The target is a NIPSNAP family protein from Actinoplanes.

Target sequence: MITCVVHYTIDPAQIPAFERFAHEWMRLVAAHGGIHHGYFLPAEGASDRAEALFSFDSLAAYEQYRTRFGVDPEFIAADRIRDESGCVLRYERTFMRPLLPPAA

Starting minibinder: GSSSFSSRLRRILRRLRAVFESGEDDEEARLAFIQLIDQFEQIGDISDFSEDDLDFLRRIKERYGPVFAGDPPYRRLMDAVERA

Co-folded model of the target and the binder:
């Protein structure tokens, strides 16, 4: 299992658009074989940073999921929220090995 | 982009080269390449890459092209390398 961490720099004036973008991406990750652990938005500290975490069974599963980004209409629609609002100023993906608590 | 973005892109390229040339961990090399693709997607500019850097990326294309052939950000990076 591999976890993708997306480190966002966002426009604080566009947080409602970022939330709509995040809701679509959480659904899309789940629909395409991933487990989304959530988006984490500014509360205290920097007003322009957000984090998203999601996991796939393998790097190959992540790579397959990624092939849909430019061709699947739902991914294109989710990206349009970001592109039209300007809510994401920068992002970086890092990949980590998860150490998760046991399921309840 | 900014000079900090250019520095990050070059740092990622150095990491990818080190992992790829070691030959020991294909998965780590693929992960580093994904980071390069993502950083290029945001900057869109490789004008400061040397000829050696471009030759390295052509080797990367030979090795990993089939894995990433369906990835639009990958294709945009490789188009930029070809035009350079």

Every structure and every effect on binding described here is a computed prediction, not a measurement.

## Candidate 1

F5H/E27D/Q42L/P72S greatly reduces predicted binding. In the starting binder, F5 rests against target R90, E27 against target L59 and P72 against target G70, while Q42 hydrogen-bonds to the backbone of target Y91. Leucine's side chain cannot make that bond, but the complex is too uncertain to say which substitution matters.

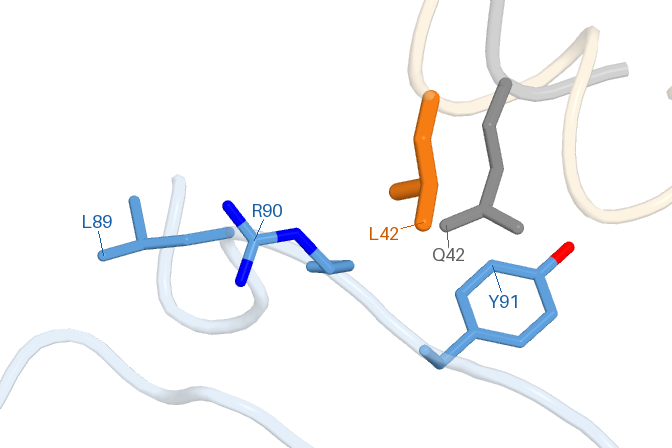
Q42L beside target L89, R90 and Y91, with the old side chain gray, the new one orange and target residues blue. Each close-up shows one of several predicted models, with close polar atoms joined by dashes; only those that persist from model to model count as bonds in the text.

## Candidate 2

With L31M, predicted binding is improved, and this becomes the running best. Position 31, in the binder's second helix, meets a hydrophobic patch formed by target I2, L59 and F95. Methionine touches the same residues as leucine, so its longer, more flexible side chain may simply fit them better.

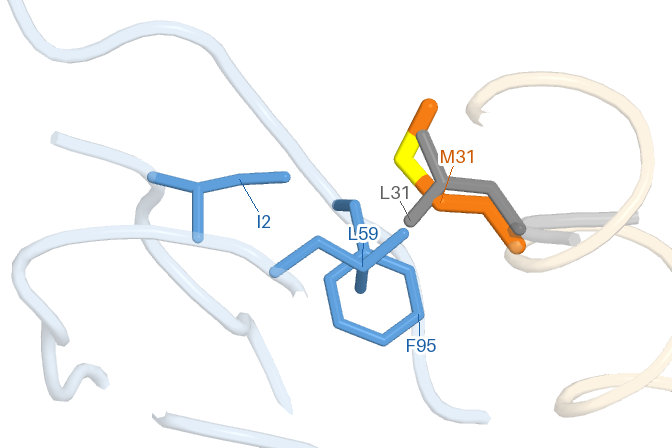
L31M with target I2, L59 and F95.

## Candidate 3

R30T/D71Y sharply reduces predicted binding, leaving no reliable docking arrangement. Binder R30 had formed a salt bridge with target E63, and binder D71 another with target R66. Both replacements are uncharged, so losing these pairings is a plausible cause, though their effects cannot be separated here.

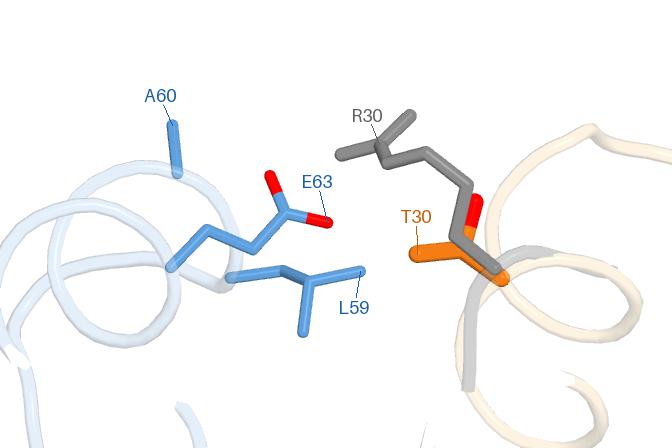
R30T, overlaid on the earlier design's pose, with target L59, A60 and E63.

## Candidate 4

For D38E, predicted binding is greatly reduced, and the binder can no longer be placed with confidence. D38, in helix 2, forms salt bridges with target R66 and R93 and lies against target Y91. Glutamate keeps the charge but adds a methylene, suggesting that this site needs its carboxylate at aspartate's shorter reach.

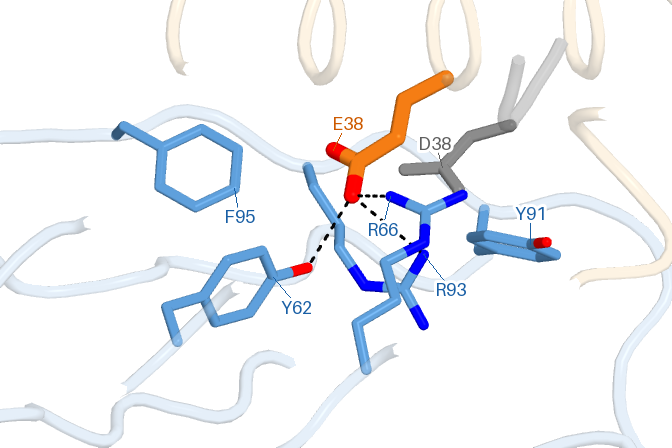
D38E among target Y62, R66, Y91, R93 and F95.

## Candidate 5

Q35W reduces predicted binding. The helix 2 glutamine only grazes target R93 and T94, and tryptophan, for all its size, merely brushes R93. Binder E41 comes to rest on target Y91. These contacts do not explain the loss.

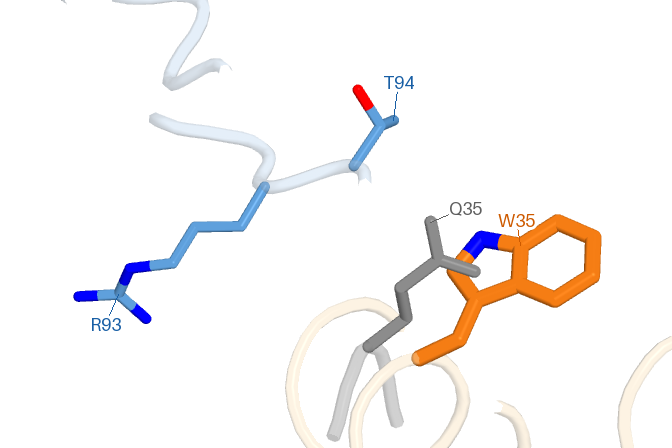
Q35W near target R93 and T94.

## Candidate 6

Predicted binding is reduced by D71L. The aspartate, in the loop between binder helices 3 and 4, pairs with target R66. Leucine still leans on that arginine, but this nonpolar contact apparently does not make up for the salt bridge.

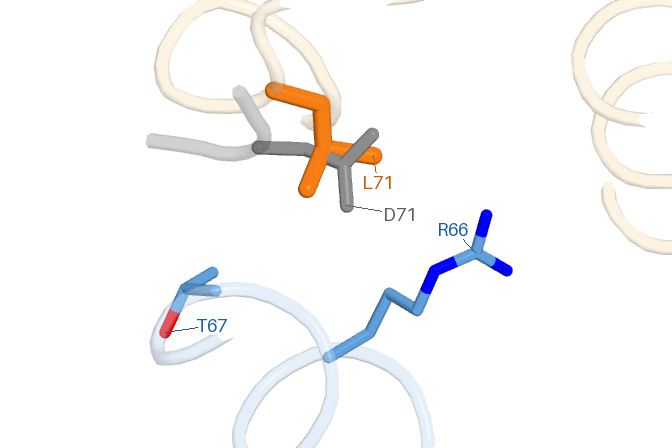
D71L beside target R66 and T67.

## Candidate 7

F5L/I34L improves predicted binding, and both substitutions join the running best. In helix 1, L5 gives up phenylalanine's steady contact with target R90. In helix 2, L34 sits against target Y62, R66 and F95, just as isoleucine did. Leucine generally favors helices more than isoleucine does, which could help, but neither substitution is tested alone.

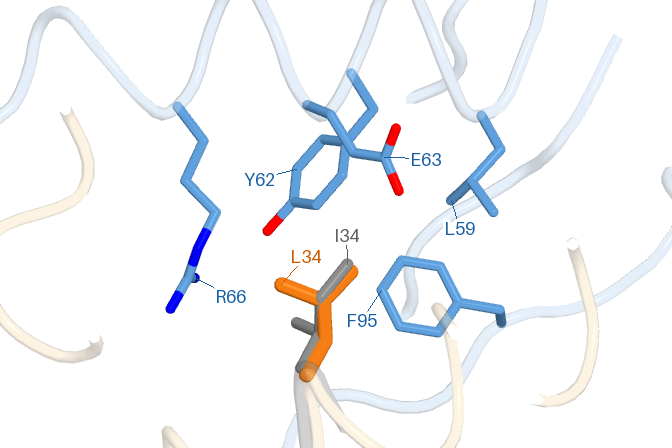
I34L with target L59, Y62, E63, R66 and F95.

## Candidate 8

R30N leaves predicted binding reduced. Arginine had spanned target L59 and E63, forming a salt bridge with the latter. The shorter, neutral asparagine hydrogen-bonds to E63 but no longer reaches L59. Although binder E41 gains contact with target Y91, and binder F68 with target R66, position 30 seems to need arginine's length, charge or both.

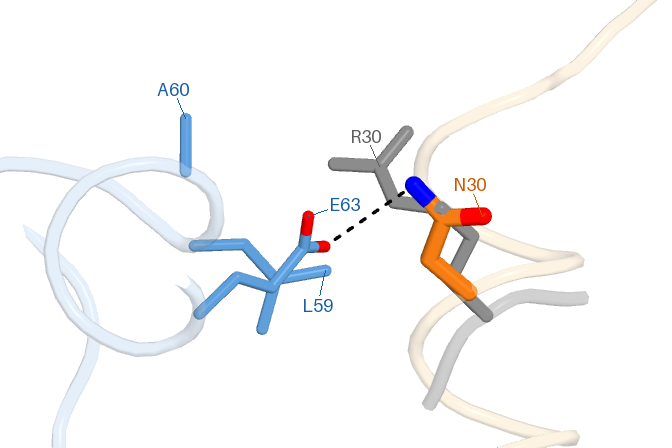
R30N with target L59, A60 and E63.

## Candidate 9

With E27D/D38G, predicted binding is much reduced and the pose is unresolved. E27D shortens a side chain that lay on target L59. Glycine at 38 removes the carboxylate that paired with target R66 and R93, and may also loosen helix 2. Given candidate 4, D38G is the likelier cause, though E27D may contribute.

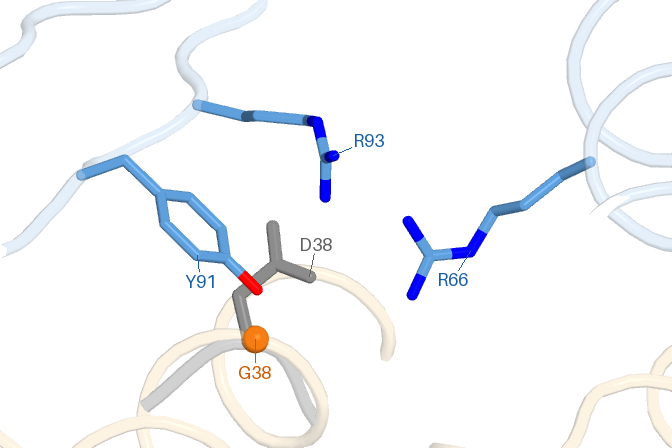
D38G, superimposed on the earlier design's pose, with target R66, Y91 and R93.

## Candidate 10

E41L/P72T brings a large reduction in predicted binding, with no dependable model of the complex. Binder E41 had only skimmed target Y91, while P72, in helix 4, rested on target G70. Such modest contacts offer little explanation for so large a change.

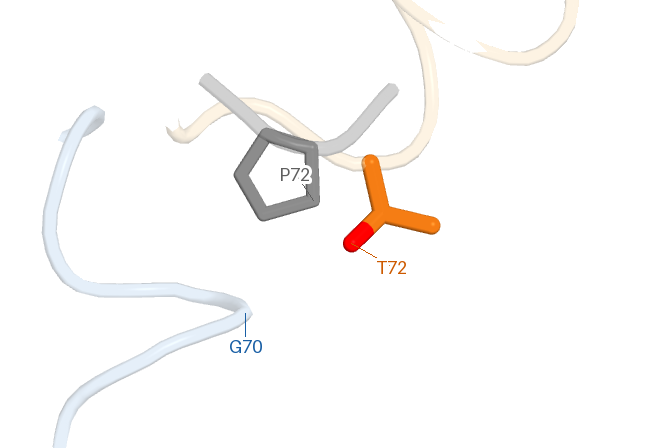
P72T next to target G70.

## Candidate 11

F68Q/D71M leaves predicted binding essentially unchanged, so the running best stays. In helix 3, Q68 retains little of phenylalanine's contact with target E63. M71 trades the salt bridge to target R66 for packing along target E63, R66 and T67.

Elsewhere, binder M31 regains contact with target I2, binder E41 hydrogen-bonds to target Y91, and binder R30 loses its packing against target E63. Gains and losses may balance. Evidently the salt bridge at 71 is dispensable in some settings.

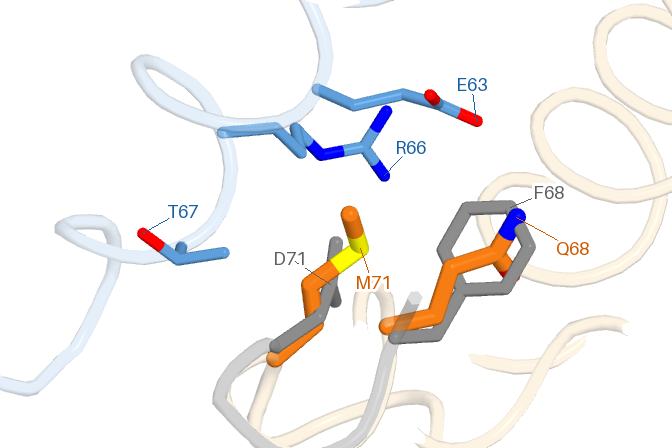
D71M and F68Q with target E63, R66 and T67.

## Candidate 12

Predicted binding is heavily reduced by R8D/E27Q/Q42D/F68M. On the binder, D8 loses a faint contact with target E92, Q27 stays on target L59, M68 shifts from target E63 to R66, and Q35 picks up target F95. D42 gains a salt bridge with target R90 but loses glutamine's packing and backbone hydrogen bond at target Y91. That exchange may be a poor one, although the other substitutions cloud the comparison.

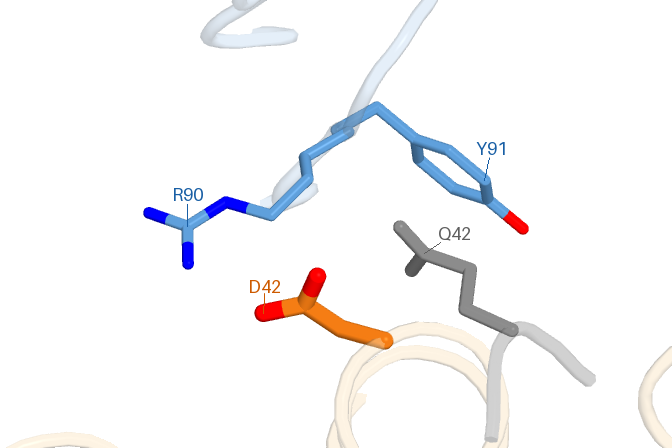
Q42D beside target R90 and Y91.

## Candidate 13

G70K/P73F improves predicted binding and becomes the running best. In the binder's loop, lysine lies against target T67, which glycine hardly reached. In helix 4, F73 settles on target F69, where proline had only grazed target R66.

Binder P72 also gains contacts with target T67 and V71, while binder R30 loses packing on target E63. Broader coverage of this target helix end and loop probably explains the gain, with the credit belonging to the pair.

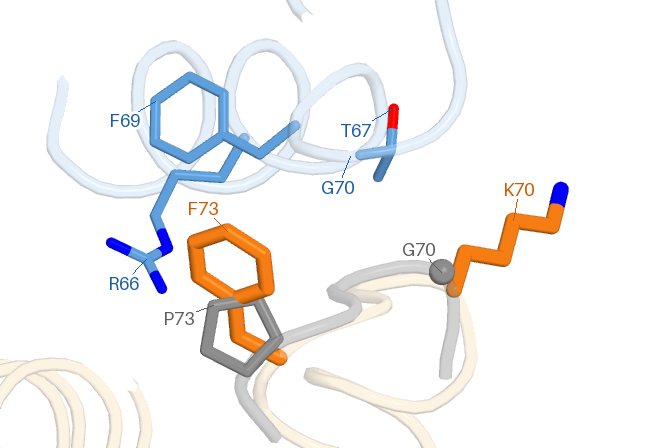
P73F and G70K with target R66, T67, F69 and G70.

## Candidate 14

Under D38Y/Q42M, predicted binding is greatly reduced. Binder Y38 hydrogen-bonds to target Y62 and touches target R93, but the salt bridges to R66 and R93 are gone. Binder M42 lies on target R90 and Y91 without glutamine's backbone hydrogen bond. Even with binder E41 now bonding to Y91, the added bulk seems a poor replacement for the original polar pairings.

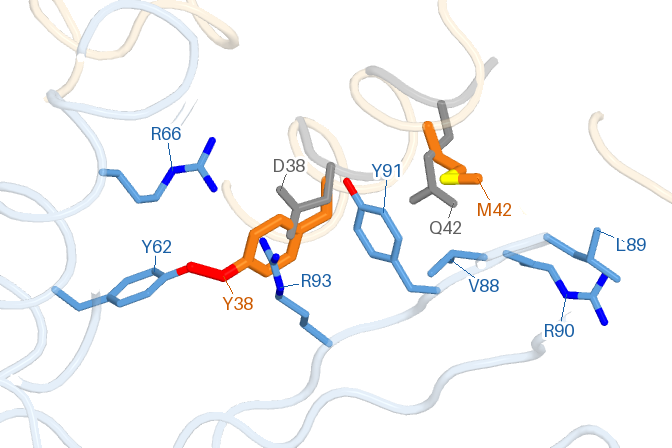
D38Y and Q42M with target Y62, R66, R90, Y91 and R93.

## Candidate 15

For R8Q/P72A/F73M/R76K, predicted binding is improved, and all four carry into the running best. Binder R8 had paired with target E92 but also sat close to the positive target R90. Glutamine makes no steady contact, shedding both attraction and repulsion.

In helix 4, M73 keeps the contact with target F69, A72 only brushes target F69 and V71, and K76 has no lasting partner. Binder E41 gains a hydrogen bond to target Y91, while binder D71 loses packing on target R66. Relief of the charge clash could help, but no substitution is isolated.

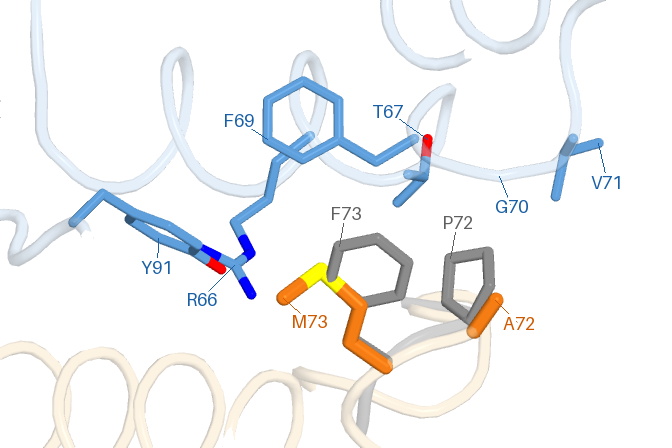
F73M and P72A with target R66, T67, F69, G70 and V71.

## Candidate 16

R30Q/L34K severely reduces predicted binding, and no convincing pose emerges. Glutamine removes the charge that paired with target E63. Lysine puts a positive charge where leucine nestled between target Y62 and F95, right beside the positive target R66. Either could be damaging.

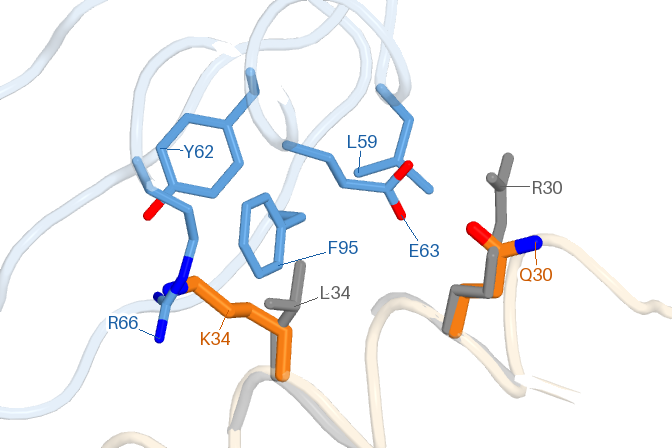
L34K and R30Q, laid over the earlier design's pose, with target L59, Y62, E63, R66 and F95.

## Candidate 17

With G1W/R30W/D71S/A72W, predicted binding is far weaker and the binder's placement is uncertain. R30W and D71S remove the partners of target E63 and R66. The other tryptophans replace tiny residues that scarcely met the target, G1 near target R90 and A72 near target F69 and V71. Lost charge pairing and excess bulk are both plausible causes.

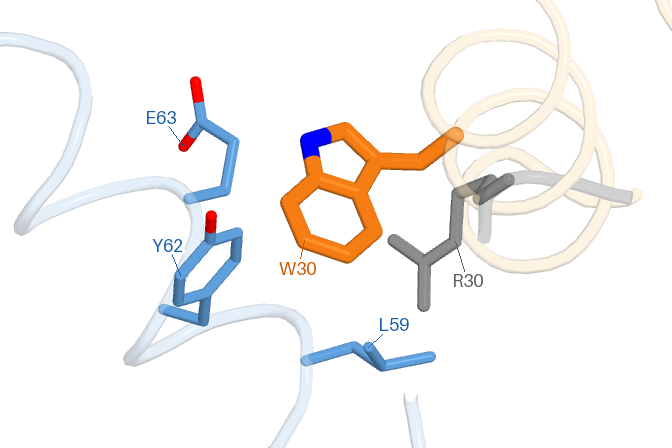
R30W with target L59, Y62 and E63.

## Candidate 18

L5F/E27I/R30E/D38E greatly reduces predicted binding, without a trustworthy pose. Binder L5, by now touching target R90, and E27, on target L59, both give way to hydrophobic residues. R30E sets a negative charge opposite target E63, and D38E repeats the substitution that was so costly alone in candidate 4. These last two are the natural suspects.

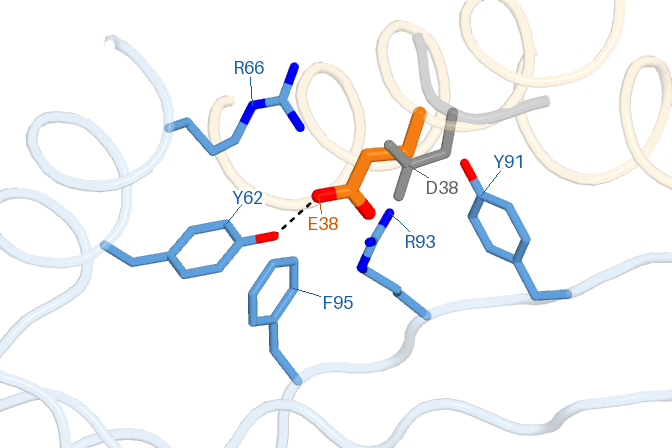
D38E surrounded by target Y62, R66, Y91, R93 and F95.

## Candidate 19

Predicted binding is reduced with Q8S/E27K/I37Q/M73Q. Binder position 8 still has no steady partner, and K27 rests on target L59 as glutamate did. Q37, replacing an isoleucine that just grazed target R66, hydrogen-bonds to it. So does Q73, which leaves target F69.

Binder D71 regains packing on R66, but binder E41 loses its bond to target Y91. One reading is that extra bonds to an already paired arginine are worth less than the contacts given up.

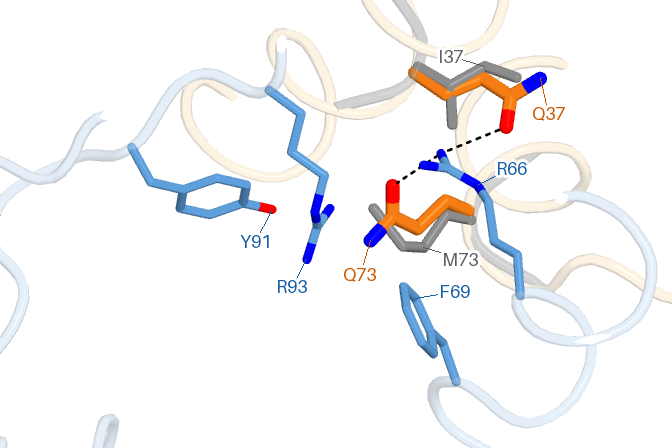
M73Q and I37Q with target R66, F69, Y91 and R93.

## The best design

Candidate 15 is the best overall, with a confidently modelled interface and predicted binding greatly improved over the start. It carries F5L/R8Q/L31M/I34L/G70K/P72A/P73M/R76K.

Final sequence: GSSSLSSQLRRILRRLRAVFESGEDDEEARMAFLQLIDQFEQIGDISDFSEDDLDFLRRIKERYGPVFAKDAMYRKLMDAVERA

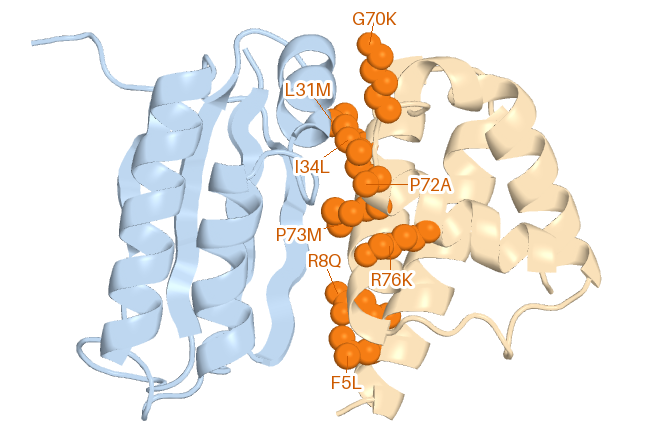
The final complex, with the target pale blue, the binder pale orange and side chains that differ from the start as orange spheres.

## What this target wants

The predictions favor an interface carried by binder helix 2, with a hydrophobic middle and well-placed charges. Methionine at 31 and leucine at 34 cover target L59, Y62 and F95. Aspartate at 38 pairs with target R66 and R93, and even glutamate is a poor substitute. Arginine at 30 reaches across target L59 to E63. Every candidate that changes 30 or 38 has reduced predicted binding.

Further along, the predictions favor glutamine at 42, bonded to the backbone of target Y91, although it is only ever replaced alongside other residues. Binder Q35 and E41 add hydrogen bonds to the backbone of target R93 and to target Y91.

The loop and helix 4 appear more adaptable. The favored arrangement has lysine at 70 on target T67 and a hydrophobic residue, methionine or phenylalanine, at 73 on target F69. Aspartate at 71 pairs with target R66 and does better than leucine, though methionine is tolerated together with F68Q.

The predictions argue against tryptophan at 35 and, less directly, against a positive charge at 34 or polar replacements for the nonpolar contact at 73. Above all, they favor keeping the charge and reach of binder R30 and D38 intact while refining the packing around them.